# Minibinder variants against a bacterial nucleotidyltransferase domain-containing protein

A loop proline, set between a helix and a strand, lay at the centre of the site on this target, a bacterial nucleotidyltransferase domain-containing protein. Two helices of a 93-residue minibinder met around it. All structures and binding effects described here were computed, and would need experiments to confirm them.

Target sequence: MYGLLDKDLEYILKGLSKFLQIEKALIFGSRAIGNYKKGSDIDLTIVGSEINDNILRELYDYLNEVCPIPYFFDLLHYENISNEKLKKHIDDYGKIIYNR

Starting binder sequence: PSFGEKILKYLKYALNKVRSIRELYPFDEETLKMYEKLVENIKKRIEEVEKLGGKLSDKELEKIKSENRAEMKKFFEKLREYNKELEEKEKKQ

Structure prediction before any mutation:
């Protein structure tokens, strides 16, 4: 699903579940609409009012540096998105992969 | 930590990530050759930063990180292509 093997998704969900502050996570961008570019990163946004910069950095480092899957990630905190067009795109096309 | 120390940590994590992937995904011969070259190149980058860290400018350090990331992306693409082909073949059998 989304160009990911089930075991790839399981590794992502394992990282997300480490933080109680993360209430929800969505894949957005080309992978959410099914138009993957060559070598495209996974565009991920996490939802939670208590998510802070430390949690973002720790999750980013886990996903990009530790997680043993052949992907890199772009990571956003939904509540901190100031670009309303991007936020609307996520609302309209984002695919929920994780609910706490 | 200095920028040189941050890049060294990044490279050591990158090496571990690539090695962990080797243990979890099937490789064809071409992908295995890319893996072996990538591992060798990451090790060389680690040695360069350890030996020359304080003598390397921030631009040179950023170039090392950027080249390492680009090479890893090529390897990830190749590995994903092979695993997609393998999945397609198994569906036809």
């Amino acid at each position: 699903m989304y160009g990911l093997l089930d075991k790839d998704l399981e590794y992502i969900l394992k990282g997300l579940s480490k933080f109680l502050q993360i209430e929800k996570a969505l894949i957005f961008g080309s992978r959410a609409i099914g138009n993957y570019k060559k070598g495209s990163d996974i565009d991920l946004t996490i939802v939670g009012s208590e998510i802070n910069d430390n949690i973002l950095r720790e999750l980013y480092d886990y996903l990009n540096e530790v997680c043993p899957i052949p992907y890199f990630f772009d990571l956003l905190h939904y509540e901190n998105i100031s670009n309303e067009k991007l936020k609307k795109h996520i609302d309209d096309y984002g695919k929920i992969i994780y609910n706490r | 930590p200095s920028f040189g120390e941050k890049i060294l940590k990044y490279l050591k994590y990158a090496l571990n990530k690539v090695r962990s992937i080797r243990e979890l995904y099937p490789f064809d011969e071409e992908t295995l050759k890319m893996y072996e070259k990538l591992v060798e190149n990451i090790k060389k980058r680690i040695e360069e930063v350890e030996k020359l860290g304080g003598k390397l400018s921030d631009k040179e350090l950023e170039k090392i990180k950027s080249e390492n990331r680009a090479e890893m992306k090529k390897f990830f693409e190749k590995l994903r292509e092979y695993n997609k082909e393998l999945e397609e073949k198994e569906k036809k059998q």

That proline, target P70, was surrounded by binder residues I21, Y25, F76, L79 and R80. Helix 1 of the binder ran along target residues L63 to P70, and the loop after it reached target K7 and D8. Helix 3 covered target P70, Y71 and F72, together with the loop from K38 to D41.

## 1. F76M

With F76M in place, the target was predicted to be engaged worse than by the starting design. In binder helix 3, F76 had rested against target P70, Y71 and F72, while the methionine variant could not be placed reliably. Methionine is also hydrophobic, but a flexible chain probably matched these rings less well than a flat aromatic face. The start remained the working design.

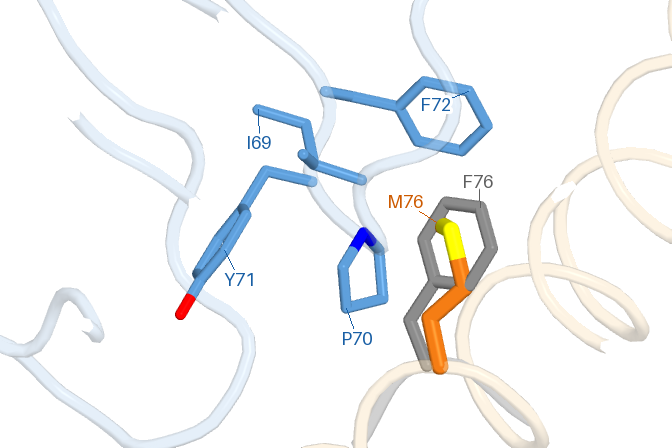
F76M, with the old side chain in gray, the new one in orange, and target I69, P70, Y71 and F72 in blue. The close-ups each come from a single predicted structure, whose polar contacts are dashed; a bond that most other predictions lack is treated as absent in the text.

## 2. F76V

After F76V, the binder was expected to hold the target far more loosely than the working design did. No dependable bound structure emerged. Valine is short and branches next to the backbone, so it presumably could not span target P70, Y71 and F72 as phenylalanine had. F76 stayed.

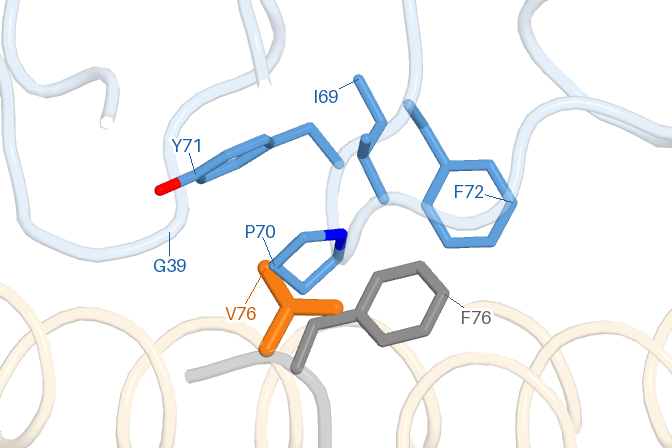
F76V beside target G39, I69, P70, Y71 and F72.

## 3. Y25F

Y25F was flagged as probably binding far more loosely than the working design. From the loop after binder helix 1, Y25 had touched target K7, I69 and P70 and formed a hydrogen bond with D8. The variant's position on the target was uncertain, but phenylalanine lacks only the hydroxyl, which pointed to that bond as the important loss. Tyrosine was retained.

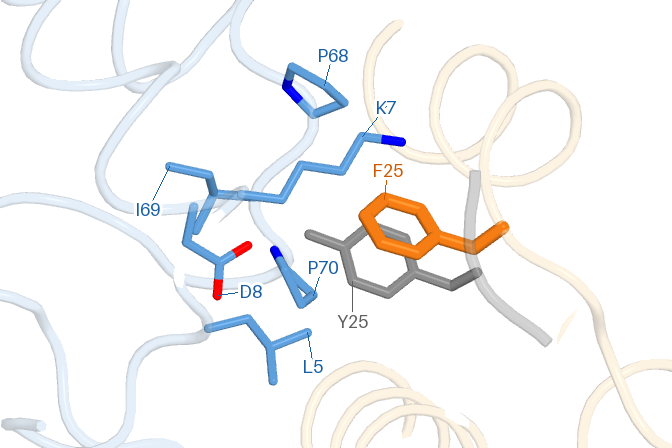
Y25F among target K7, D8, I69 and P70.

## 4. K17R

The K17R variant was predicted to bind the target better, and became the working design. In binder helix 1, lysine had donated hydrogen bonds to the backbone of target L63, C67 and I69 and leaned on N64 and E65. Arginine kept those bonds, added the backbone of N64 and Y71, and lay against E65 and V66, although binder I21 lost touch with target P70.

Backbone carbonyls at the end of a helix often lack partners. Arginine's broad, positively charged guanidinium group probably satisfied this cluster more fully than lysine's amine could.

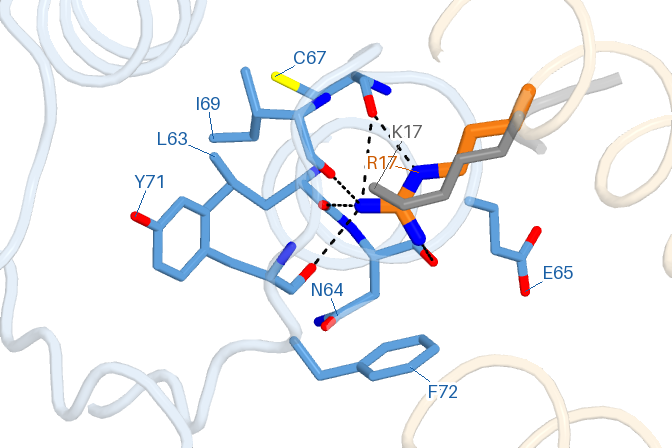
K17R with target L63, N64, C67, I69 and Y71.

## 5. Y25F

With Y25F in place, now alongside R17, the modelled binder engaged the target far worse than the working design. Binder Y25 had contacted target L5, K7, I69 and P70 while bonding to D8, and again the variant had no trustworthy placement. The arginine apparently could not make up for the missing hydroxyl, and the replacement was dropped.

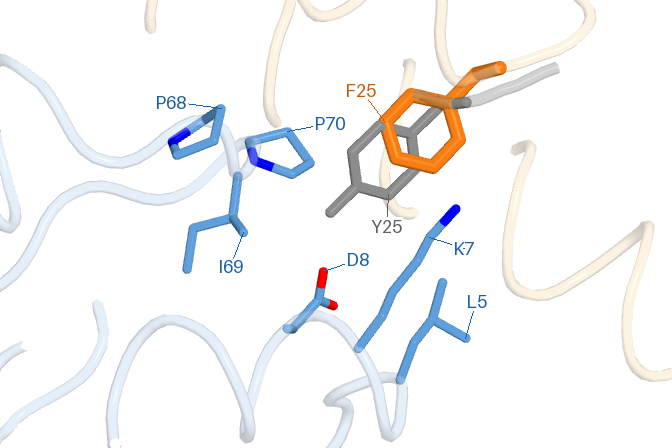
Y25F laid onto the working design's pose, near target L5, K7, D8 and P70.

## 6. F76R

After F76R, the computed hold on the target was far looser than that of the working design. The complex was too uncertain to interpret, but a charged, flexible side chain likely made a poor substitute for the ring against target P70, Y71 and F72. Together with methionine and valine, this suggested that the patch suited a large, flat, nonpolar group. F76 was kept.

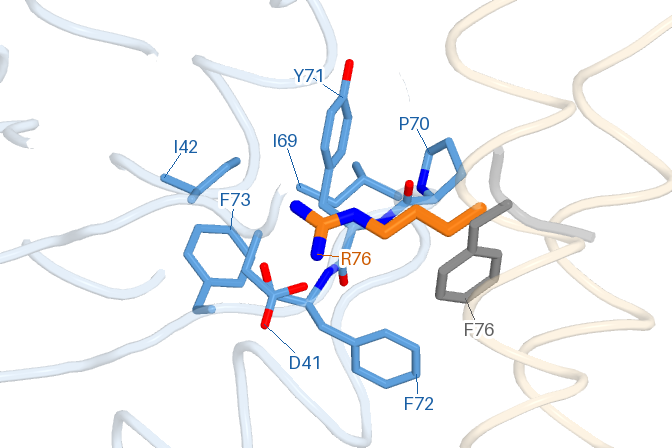
F76R overlaid on the working design's pose, with target D41, P70, Y71 and F72.

## 7. R69K

R69K came out as probably indistinguishable from the working design, and was not carried forward. In binder helix 3, R69 had formed a salt bridge with target D41 and touched F72; lysine kept only the F72 contact. The bridge seemed to contribute little, perhaps because binder K73 also paired with D41.

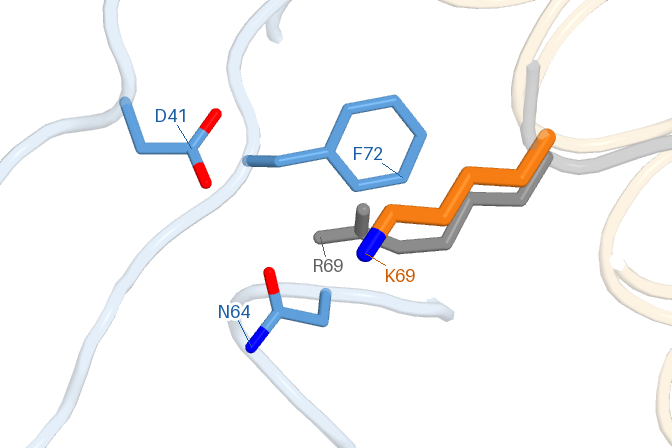
R69K next to target D41, N64 and F72.

## 8. R80E

The R80E variant was predicted to bind about as well as the working design. In binder helix 3, R80 had sat near the like charge of target R31, bonded to the backbone of K38 and P70, and rested on P70 and Y71. Glutamate formed a salt bridge with R31, bonded to the G39 backbone and still touched Y71, but gave up K38 and P70. Binder R17 also lost contact with target V66. The gains and losses may have cancelled, and R80 stayed.

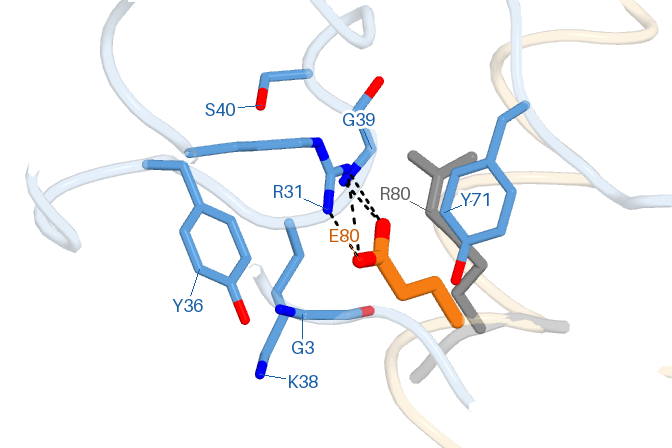
R80E with target R31, K38, G39 and Y71.

## 9. M72R

With M72R in place, the target was expected to be engaged about as well as by the working design. Like methionine, arginine reached from binder helix 3 to target F72, and it added a salt bridge with E65. Elsewhere, binder Y13 gained contact with target V66, while binder K73 lost its bridge to target D41. Trading one ion pair for another plausibly left no net benefit, and M72 was retained.

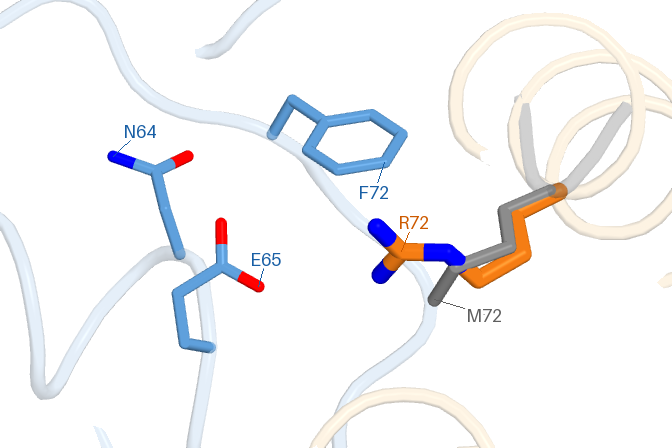
M72R beside target N64, E65 and F72.

## 10. R17S

After R17S, the binder was predicted to hold on far more loosely than the working design. Binder R17 had bonded to the backbone of target L63, N64, C67, I69 and Y71, whereas the serine variant had no well-defined binding mode. Serine can form hydrogen bonds, but was presumably much too short to reach those partners. It was not adopted.

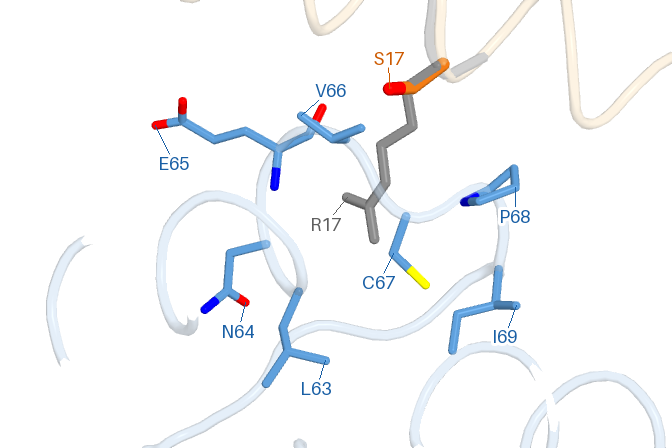
R17S laid onto the working design's pose, facing target L63 through I69.

## 11. R17M

R17M was flagged as likely to bind far more weakly than the working design, and was set aside. Its contacts could not be established. Methionine might imitate the stem of binder R17 against target E65 and V66, but it has no hydrogen-bond donor or charge to offer the carbonyls. Length alone appeared insufficient.

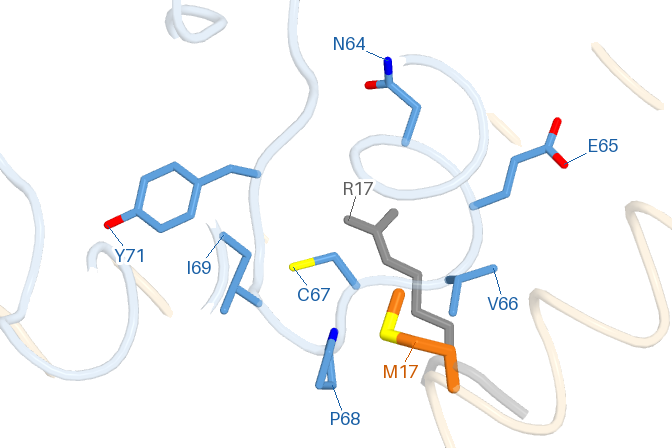
R17M superimposed on the working design's pose, near target N64, E65, V66, C67 and I69.

## 12. R17V

The R17V variant bound the target far worse in the prediction, and was discarded. It yielded no reliable arrangement of the two chains. Valine has neither the reach nor the donors that binder R17 presented to the target backbone, and its branched shape is also less favorable within a helix.

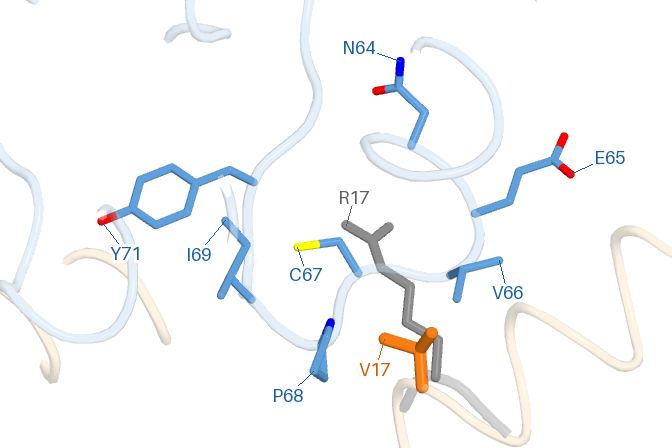
R17V overlaid on the working design's pose, with target N64, C67, I69 and Y71.

## 13. R17F

With R17F in place, predicted engagement was far worse than for the working design, and the binder's position was unresolved. Phenylalanine is large and planar, like arginine's tip, but cannot donate comparable hydrogen bonds. Taken together, the variants at binder position 17 implied a need for a long side chain ending in a positively charged donor. R17 remained.

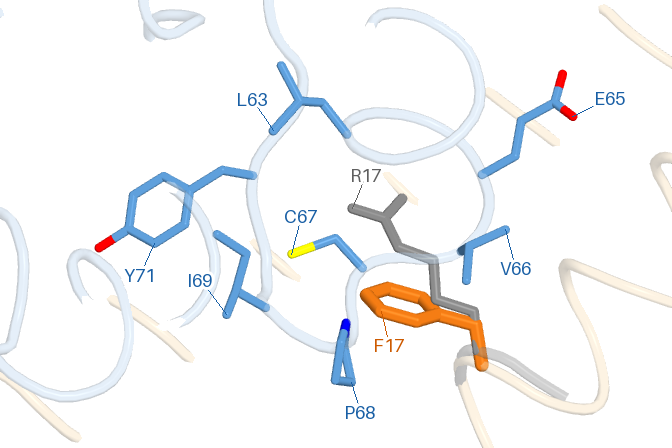
R17F laid onto the working design's pose, among target L63, E65, C67, I69 and Y71.

## 14. I21R

After I21R, the binder was expected to grip the target far more loosely than the working design. One turn along binder helix 1 from R17, I21 had nestled against target P68 and I69. No credible complex was obtained with arginine, which would have put a long, charged group on a nonpolar patch and close to the binder's own R17. Isoleucine was kept.

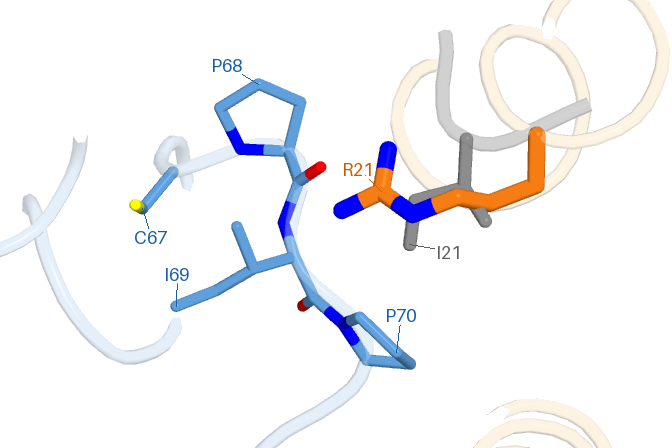
I21R superimposed on the working design's pose, beside target C67, P68, I69 and P70.

## 15. L24D

L24D registered as probably far looser than the working design, and was dropped. At the end of binder helix 1, L24 had lain against target Y11 and P68, with its backbone bonded to K7. The variant could not be positioned with confidence. Aspartate could in principle keep a backbone bond, so lost hydrophobic contact and the cost of burying a charge were the likelier causes.

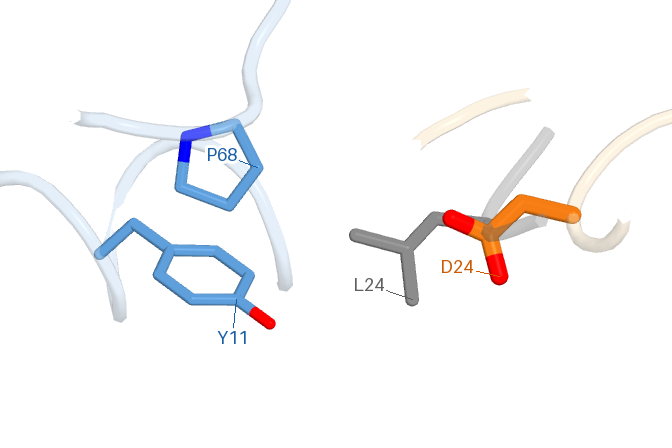
L24D overlaid on the working design's pose, next to target Y11 and P68.

## 16. R80Q

The R80Q variant was computed to bind the target better, and became the working design. Glutamine removed the positive charge near target R31 while keeping the bond to the P70 backbone and the contact with Y71. It exchanged the backbone bond to target K38 for one to G39, and no longer lay against P70. Glutamate had also relieved the repulsion but had lost the P70 bond, so glutamine's advantage may have come from a neutral amide that could still donate to a carbonyl.

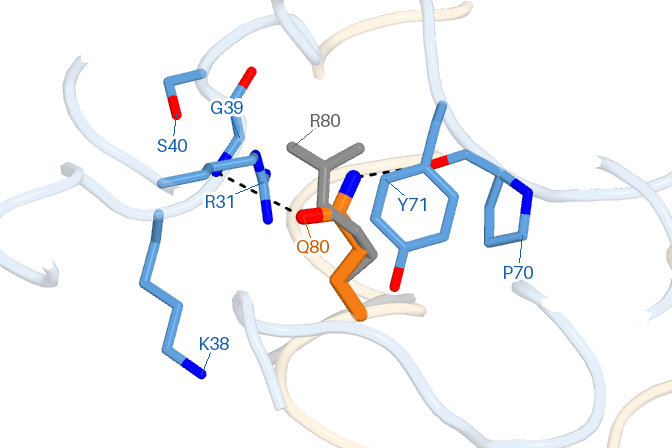
R80Q with target R31, K38, G39, P70 and Y71.

## 17. K84L

With K84L in place, the target was predicted to be engaged better than by the working design, and the replacement was carried forward. Further along binder helix 3, K84 had formed a hydrogen bond with target Y36; leucine instead settled against target G3. An exposed hydrogen bond competes with water and often contributes little, so covering the surface at a glycine with a nonpolar side chain may have been worth more.

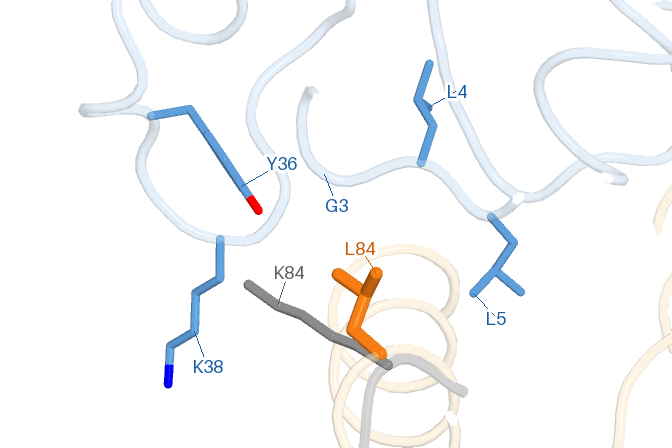
K84L near target G3, L4, L5 and Y36.

## 18. I21Y

After I21Y, the modelled binder held the target far more loosely than the working design. Tyrosine touched target P68, I69 and P70, as isoleucine had, and added a bond to the I69 backbone. Binder Y10 also gained contact with target E65, and binder N83 bonded to target Y71.

However, binder R17 lost its bond to the target L63 backbone and its packing against N64, and the backbone of binder L24 lost its bond to target K7. The larger ring probably displaced helix 1 enough to disturb interactions worth more than the new ones. I21 stayed.

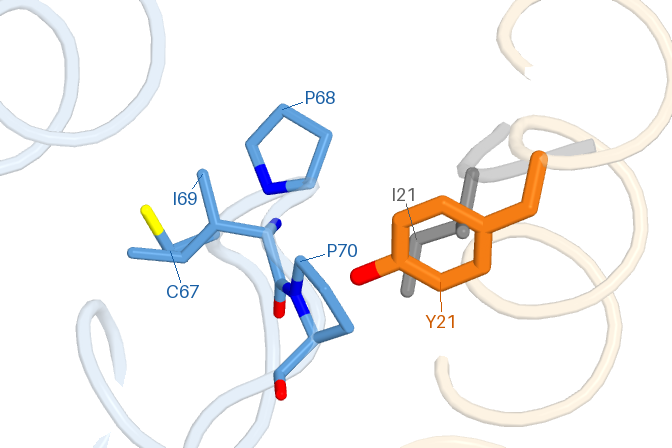
I21Y against target C67, P68, I69 and P70.

## The final design and what the target favored

The best design overall carried K17R/R80Q/K84L and was predicted to bind far better than the start, with a confidently modelled interface.

Final binder sequence: PSFGEKILKYLKYALNRVRSIRELYPFDEETLKMYEKLVENIKKRIEEVEKLGGKLSDKELEKIKSENRAEMKKFFEKLQEYNLELEEKEKKQ

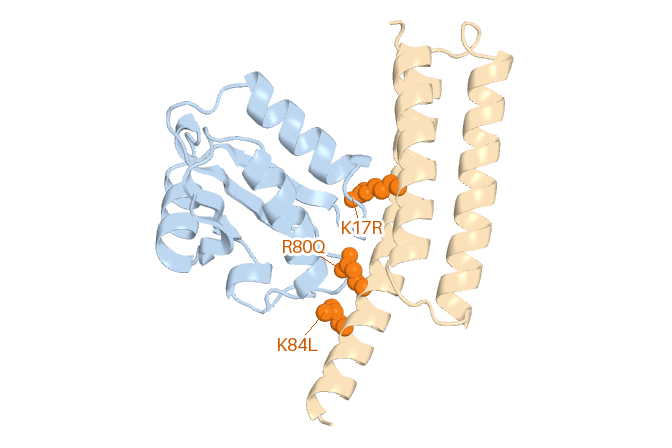
The whole final complex, with the target in pale blue, the binder in pale orange, and the side chains changed by K17R/R80Q/K84L as orange spheres.

The predictions favored a binder that enclosed the target loop around P70 with closely fitting nonpolar groups while donating hydrogen bonds to its backbone. On the binder, this meant arginine at 17 for the carbonyls between target L63 and Y71, tyrosine at 25 for target D8, and phenylalanine at 76 across target P70, Y71 and F72. The aliphatic side chains of binder I21 and L24 covered the surface around target P68.

Along binder helix 3, the predictions preferred a neutral hydrogen-bond donor at 80, near target R31, and leucine over lysine at 84. Binder positions 69 and 72 each tolerated the one replacement tried, and new salt bridges from 72 or 80 brought no clear gain.

The changes to avoid, by these predictions, were short or nonpolar side chains at binder position 17, charge or extra bulk at 21, an acid at 24, loss of the hydroxyl at 25, and loss of the aromatic ring at 76.